Researcher: The target is a HEAT repeat domain-containing protein from Actinomycetes, possibly a single domain of it: MERLANLAAPLAAPGLGEVLCSIIERDISGLNTEDLVEILGDIGASEAAGSIFRMLQRRIAFDKPAYWLAQKSILALSEFGTEEADEYLRDMTRSDWPDPVRWHAAVALCVEDDLGFDEDRMLGHS

The starting design is a 66-residue minibinder: SAEELAALKRGATEAVSRAESEAEVRAIIRDFDRAGREVFRNDLGSYYRIFHTLLRLRNAWLERHQ

Where does it sit?

Modeller: All structures and binding effects here are computed, with nothing measured. Binder helix 2 lies along target W68 and L75 and presents arginines to the acidic E34, E38 and D42. Helix 3 covers the target loop at P65 and A66, the helical residues Q71, S78 and E79, and a surface running from P100 through H104 and V107 to L123.

Researcher: Binder R26 forms a salt bridge with target D42 and rests against E79. What does R26L do?

Modeller: Predicted affinity is much lower, and the mutant has no reliable pose. Leucine is shorter and uncharged, so it probably cannot hold this acidic patch. The starting design remains the parent, the best so far, on which the next replacement is made.

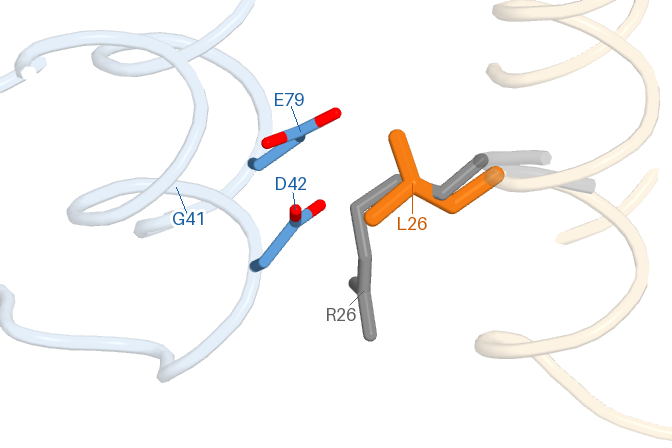
R26L is shown with the old side chain in gray, the new one in orange, and target G41, D42 and E79 in blue. The close-ups each come from a single predicted structure, whose polar contacts are dashed; the description keeps to bonds found in a majority of the models.

Researcher: Binder R30 pairs with target E38 and D42. How does R30Y fare?

Modeller: Predicted affinity is about the same, so the parent stays. Tyrosine lies against target E38 and L75, while binder R49 loses its salt bridge to target D120. The ring's packing may make up for the lost charge pairing.

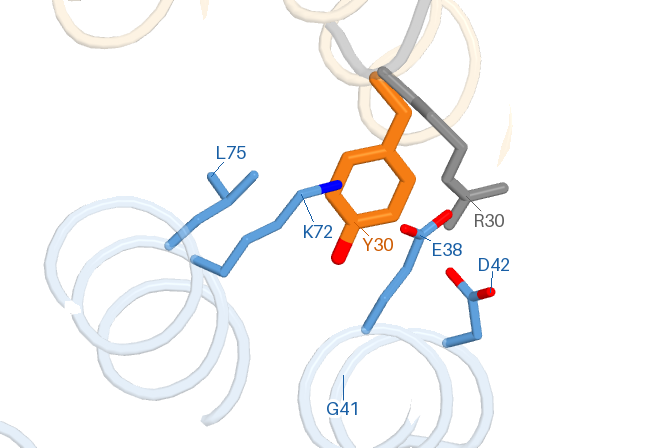
R30Y is shown with target E38, D42, K72 and L75.

Researcher: Binder R37 bridges to target E34 and leans on W68, close to the positive K72. What about R37Q?

Modeller: It leaves predicted affinity essentially unchanged and is not kept. Glutamine still touches W68. Elsewhere, binder R34 gains a salt bridge to target E38, and binder R26 loses its bridge to D42. Relief from repulsion by K72 may offset the lost attraction to E34.

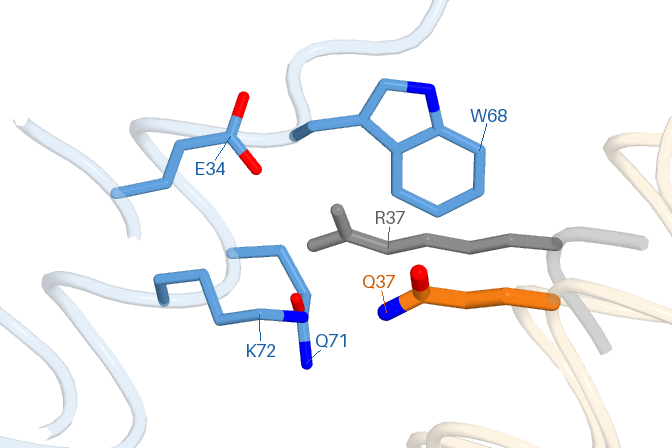
R37Q appears beside target E34, W68, Q71 and K72.

Researcher: Binder R58 hydrogen-bonds to the side chain and backbone of target S78 and touches E79. What happens with R58Y?

Modeller: The mutant has far lower predicted affinity and cannot be placed with confidence. A rigid phenol probably cannot reproduce the hydrogen bonds of arginine's flexible, charged tip.

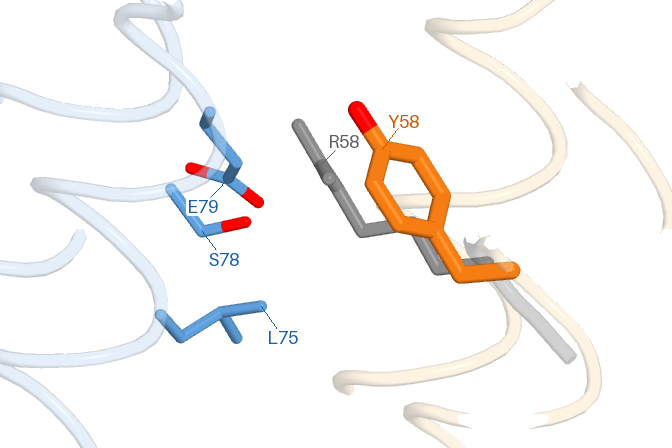
Target L75, S78 and E79 are drawn around R58Y.

Researcher: Binder F51 sits against target Q71 and H104. And F51Y?

Modeller: Predicted affinity is much lower, with no dependable pose to inspect. The only addition is a hydroxyl, which suggests that this spot lacks either room or a hydrogen-bond partner for it.

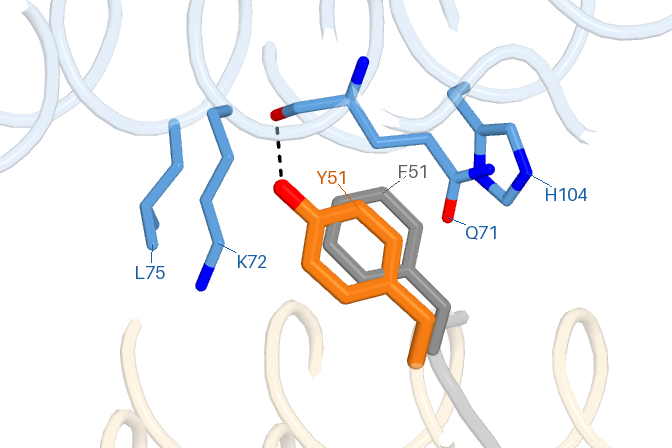
F51Y is shown among target Q71, K72, L75 and H104.

Researcher: Binder G45 only grazes target L123 and H125. What does G45D give?

Modeller: Higher predicted affinity, and this mutant becomes the parent. Aspartate settles against target L123. The added contact may help, as may replacing a flexible glycine within a helix.

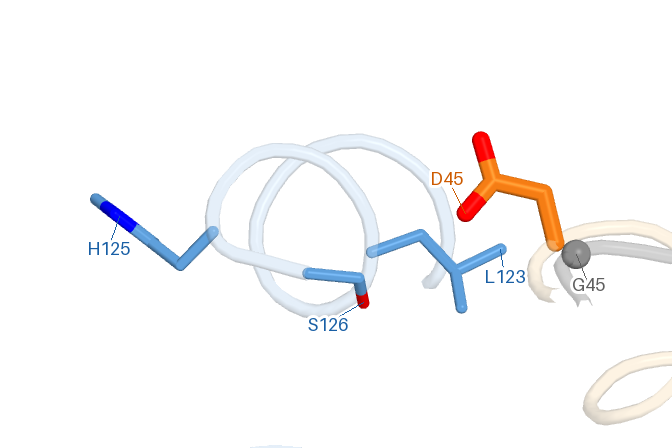
G45D is drawn with target L123, H125 and S126.

Researcher: With binder D45 now against target L123, how does D45P compare?

Modeller: Its predicted affinity is lower, so D45 stays. Proline also touches L123; binder R37 gains a hydrogen bond to the backbone of target W68, and binder Y48 loses contact with target A66. Touching L123 is apparently not enough, and aspartate's polarity or less constrained backbone may matter.

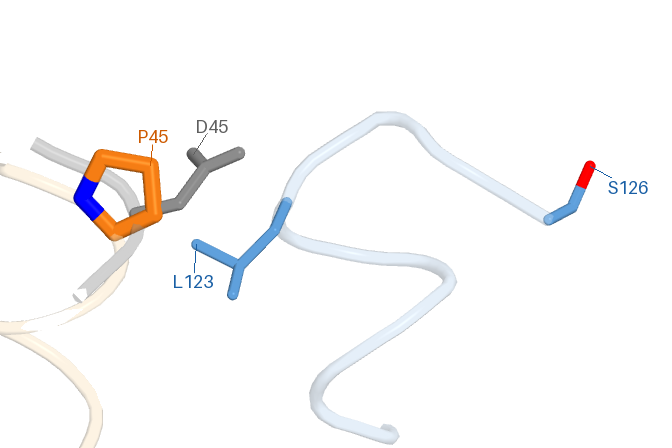
D45P appears next to target L123 and S126.

Researcher: Back at binder R26, which contacts target D42 and E79, what does R26F do?

Modeller: Predicted affinity comes out far lower. The ring lies on target L75, S78 and E79, but position 26 no longer bridges to D42, and binder R58 loses its packing against E79. New salt bridges from binder R30 to target E79 and binder R34 to target E38 seem unable to replace a positive charge here.

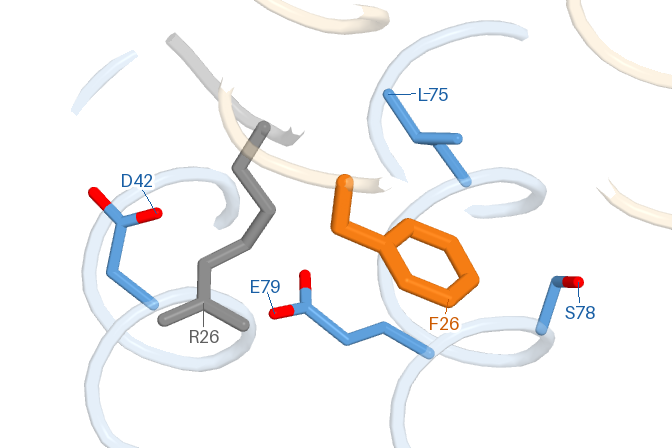
R26F is shown with target D42, L75, S78 and E79.

Researcher: In this parent, binder R58 hydrogen-bonds to target S78 and lies against E79. What about R58M?

Modeller: It gives much lower predicted affinity and no trustworthy pose. Methionine is long and flexible, so the missing feature is probably the charged, hydrogen-bonding tip, which tyrosine also lacks.

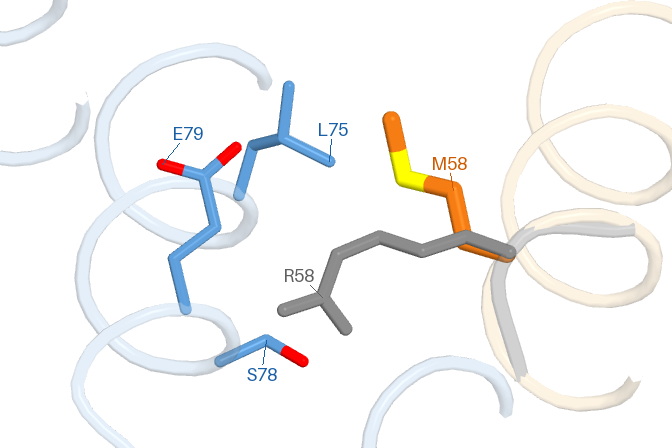
R58M is overlaid on the parent's pose beside target L75, S78 and E79.

Researcher: Binder N59 hydrogen-bonds to the backbone of target V107 and touches C110. How does N59F do?

Modeller: Predicted affinity is far lower. Phenylalanine keeps the C110 contact, but its side chain cannot donate the hydrogen bond, which likely helps fix this end of helix 3.

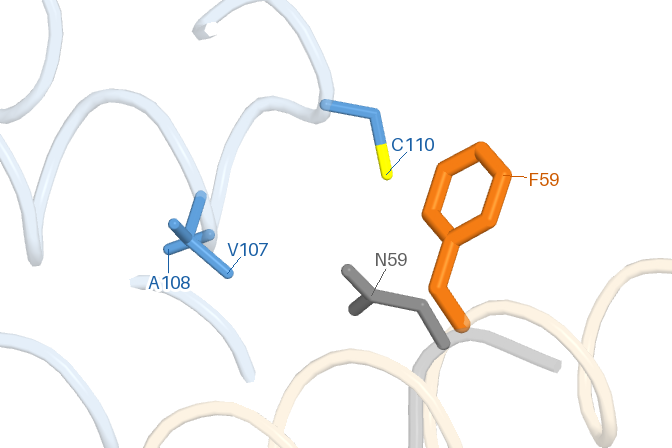
Target V107, A108 and C110 are drawn with N59F.

Researcher: Binder R30 currently packs and pairs with target E38. What follows from R30V?

Modeller: Lower predicted affinity. Valine still touches E38 without the salt bridge, and binder R26 gains a bridge to target E79. Since tyrosine is tolerated, charge alone is an unlikely explanation; valine's short reach and poorer fit to a helix are more plausible.

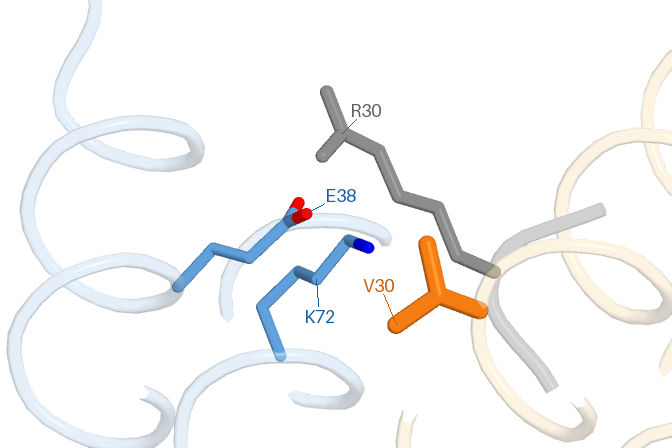
R30V is shown near target E38 and K72.

Researcher: Binder R56 makes a salt bridge with target E112. And R56F?

Modeller: This mutant's predicted affinity is much lower. The ring finds no consistent partner, and binder D45 and R49 both lose contact with target L123. The charge pair probably helps seat helix 3.

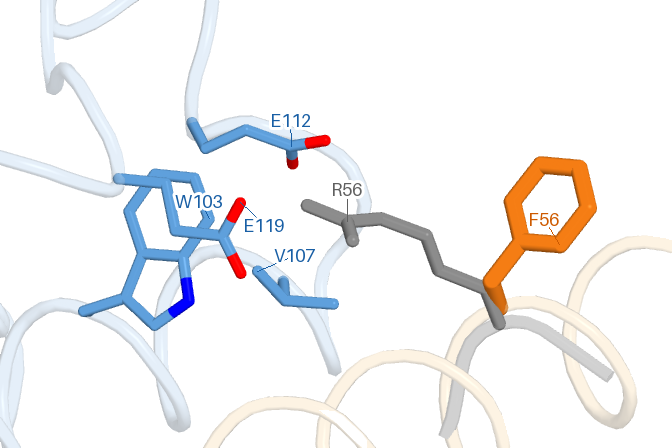
R56F appears with target W103, V107, E112 and E119.

Researcher: Binder L55 nestles among target L75, H104 and V107. What does L55N do?

Modeller: Predicted affinity ends up far lower, and no clear binding pose emerges. Burying an amide in this largely nonpolar patch probably costs its bonds to water and gives little packing in return.

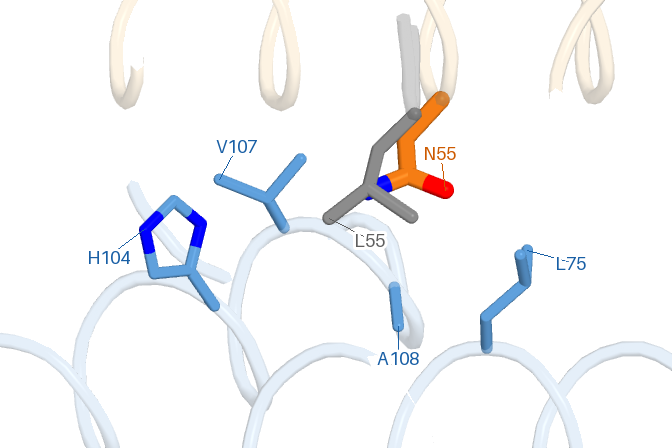
L55N is drawn among target L75, H104, V107 and A108.

Researcher: Binder R37 still pairs with target E34, beside W68 and K72. How does R37M compare?

Modeller: Predicted affinity is lower. Methionine rests on W68 and K72, and other contacts shift: binder R26 loses its bridge to target D42, and binder Y48 gains packing against target W103. Given that glutamine is tolerated, this position may prefer a polar tip.

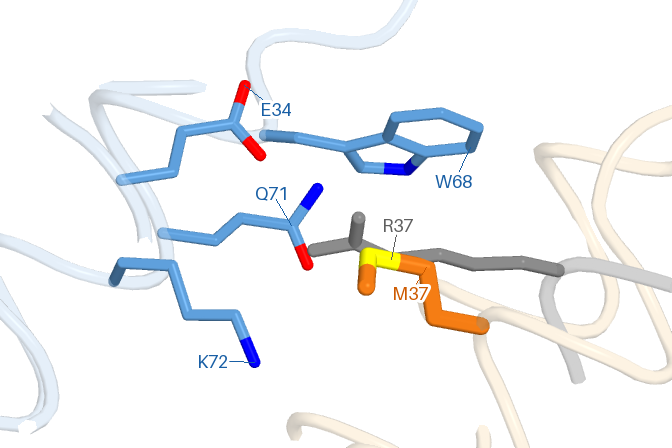
R37M is shown beside target E34, W68, Q71 and K72.

Researcher: Binder Y48 hydrogen-bonds to the backbone of target P65 and contacts A66, P100, H104 and L123. What about Y48F?

Modeller: Predicted affinity is much higher, making this the parent, with D45 carried along. Phenylalanine gives up the P65 bond, keeps the packing and adds target Y67, while its backbone hydrogen-bonds to H104. Without the hydroxyl, the ring can probably settle better into this mostly nonpolar pocket.

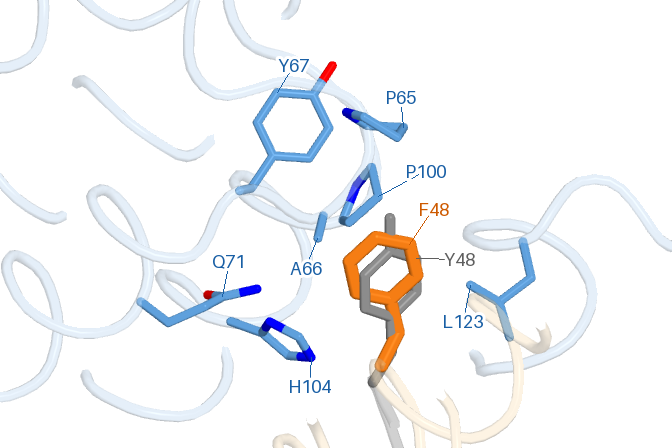
Y48F is shown with target P65, A66, Y67, P100, H104 and L123.

Researcher: Binder Y47 lies against target W68. What happens with Y47R?

Modeller: The replacement has lower predicted affinity. Arginine only brushes W68. Binder D33 gains a salt bridge to target K72, but binder R26 loses its bridge to D42, and binder F48 leaves target Y67. An aromatic ring probably covers the tryptophan better.

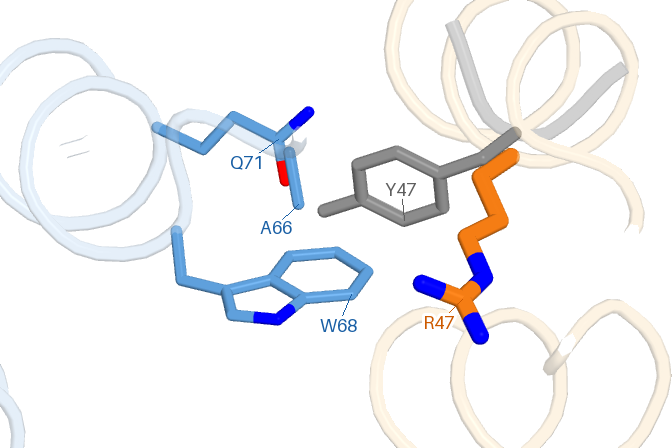
Target A66, W68 and Q71 are drawn around Y47R.

Researcher: Binder F51 now touches target Q71, L75 and H104. How does F51H fare?

Modeller: Predicted affinity is lower than the parent's. Histidine stays against Q71 and H104 and hydrogen-bonds to Q71, but loses L75. Together with the tyrosine mutant, this suggests that a fully nonpolar ring suits the spot.

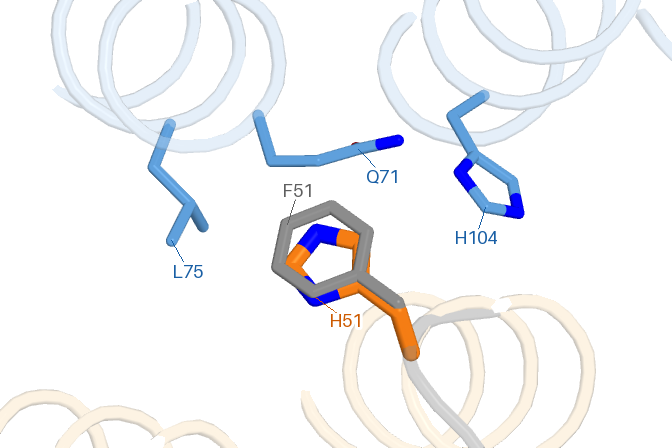
F51H appears with target Q71, L75 and H104.

Researcher: Binder E22 has no lasting contact with the target. What does E22R do?

Modeller: Predicted affinity is higher, and R22 joins D45 and F48 in the parent. The arginine forms a salt bridge with target E79 and hydrogen-bonds to its backbone. Binder R58 also gains a bridge to E79 and a bond to the backbone of target S78, though binder L55 loses target L75. Reversing the charge likely extends the interface along this acidic edge.

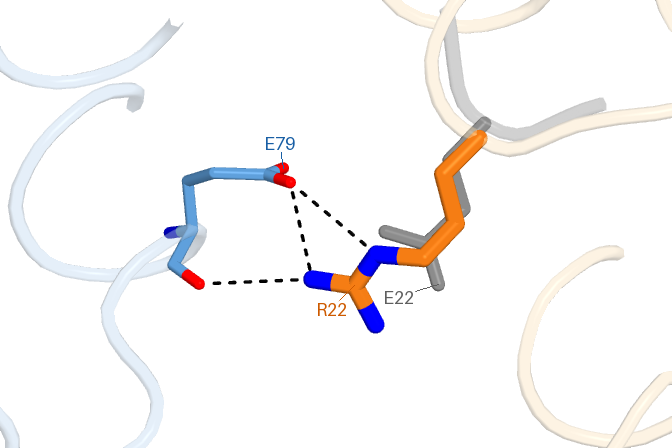
E22R is shown with target E79.

Researcher: Binder R26 now bridges to target D42 and E79. What about R26E?

Modeller: Predicted affinity is much lower, so R26 stays. Glutamate puts a negative charge against E79, and binder R22 loses its salt bridge there. Repulsion probably compounds the loss of the positive charge that leucine and phenylalanine also remove.

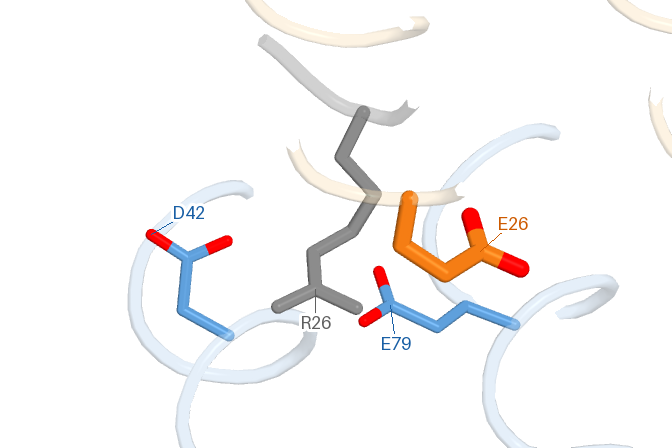
R26E is drawn beside target D42 and E79.

Researcher: Which design is best overall?

Modeller: The one carrying E22R, G45D and Y48F, which has a confidently modelled interface and much higher predicted affinity than the start: SAEELAALKRGATEAVSRAESRAEVRAIIRDFDRAGREVFRNDLDSYFRIFHTLLRLRNAWLERHQ

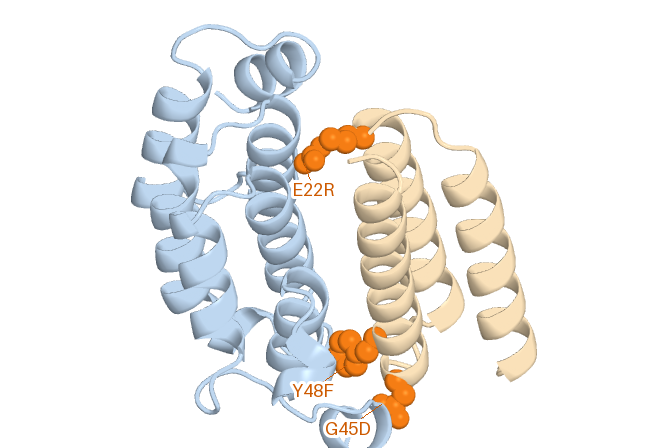
The whole complex is shown with the target in pale blue, the binder in pale orange, and the side chains from E22R, G45D and Y48F as orange spheres.

Researcher: What does this target want from a binder?

Modeller: The predictions favor a nonpolar center on helix 3: F48 in the pocket lined by target A66, Y67, P100, H104 and L123, F51 and L55 around target H104, and aromatic Y47 on target W68. Around that center they favor arginines facing acids, with binder R22, R26 and R58 at the target's D42, S78 and E79, and R56 at target E112. Binder N59 supplies a hydrogen bond to the target backbone, and aspartate is preferred to glycine or proline at 45.

Binder positions 30 and 37 allow some freedom: tyrosine is tolerated at 30 and glutamine at 37, whereas valine and methionine, respectively, are disfavored. The predictions argue against adding polar groups at 48, 51 or 55, trading the side chains at 26, 56, 58 or 59 for hydrophobic ones, and placing a negative charge beside target E79.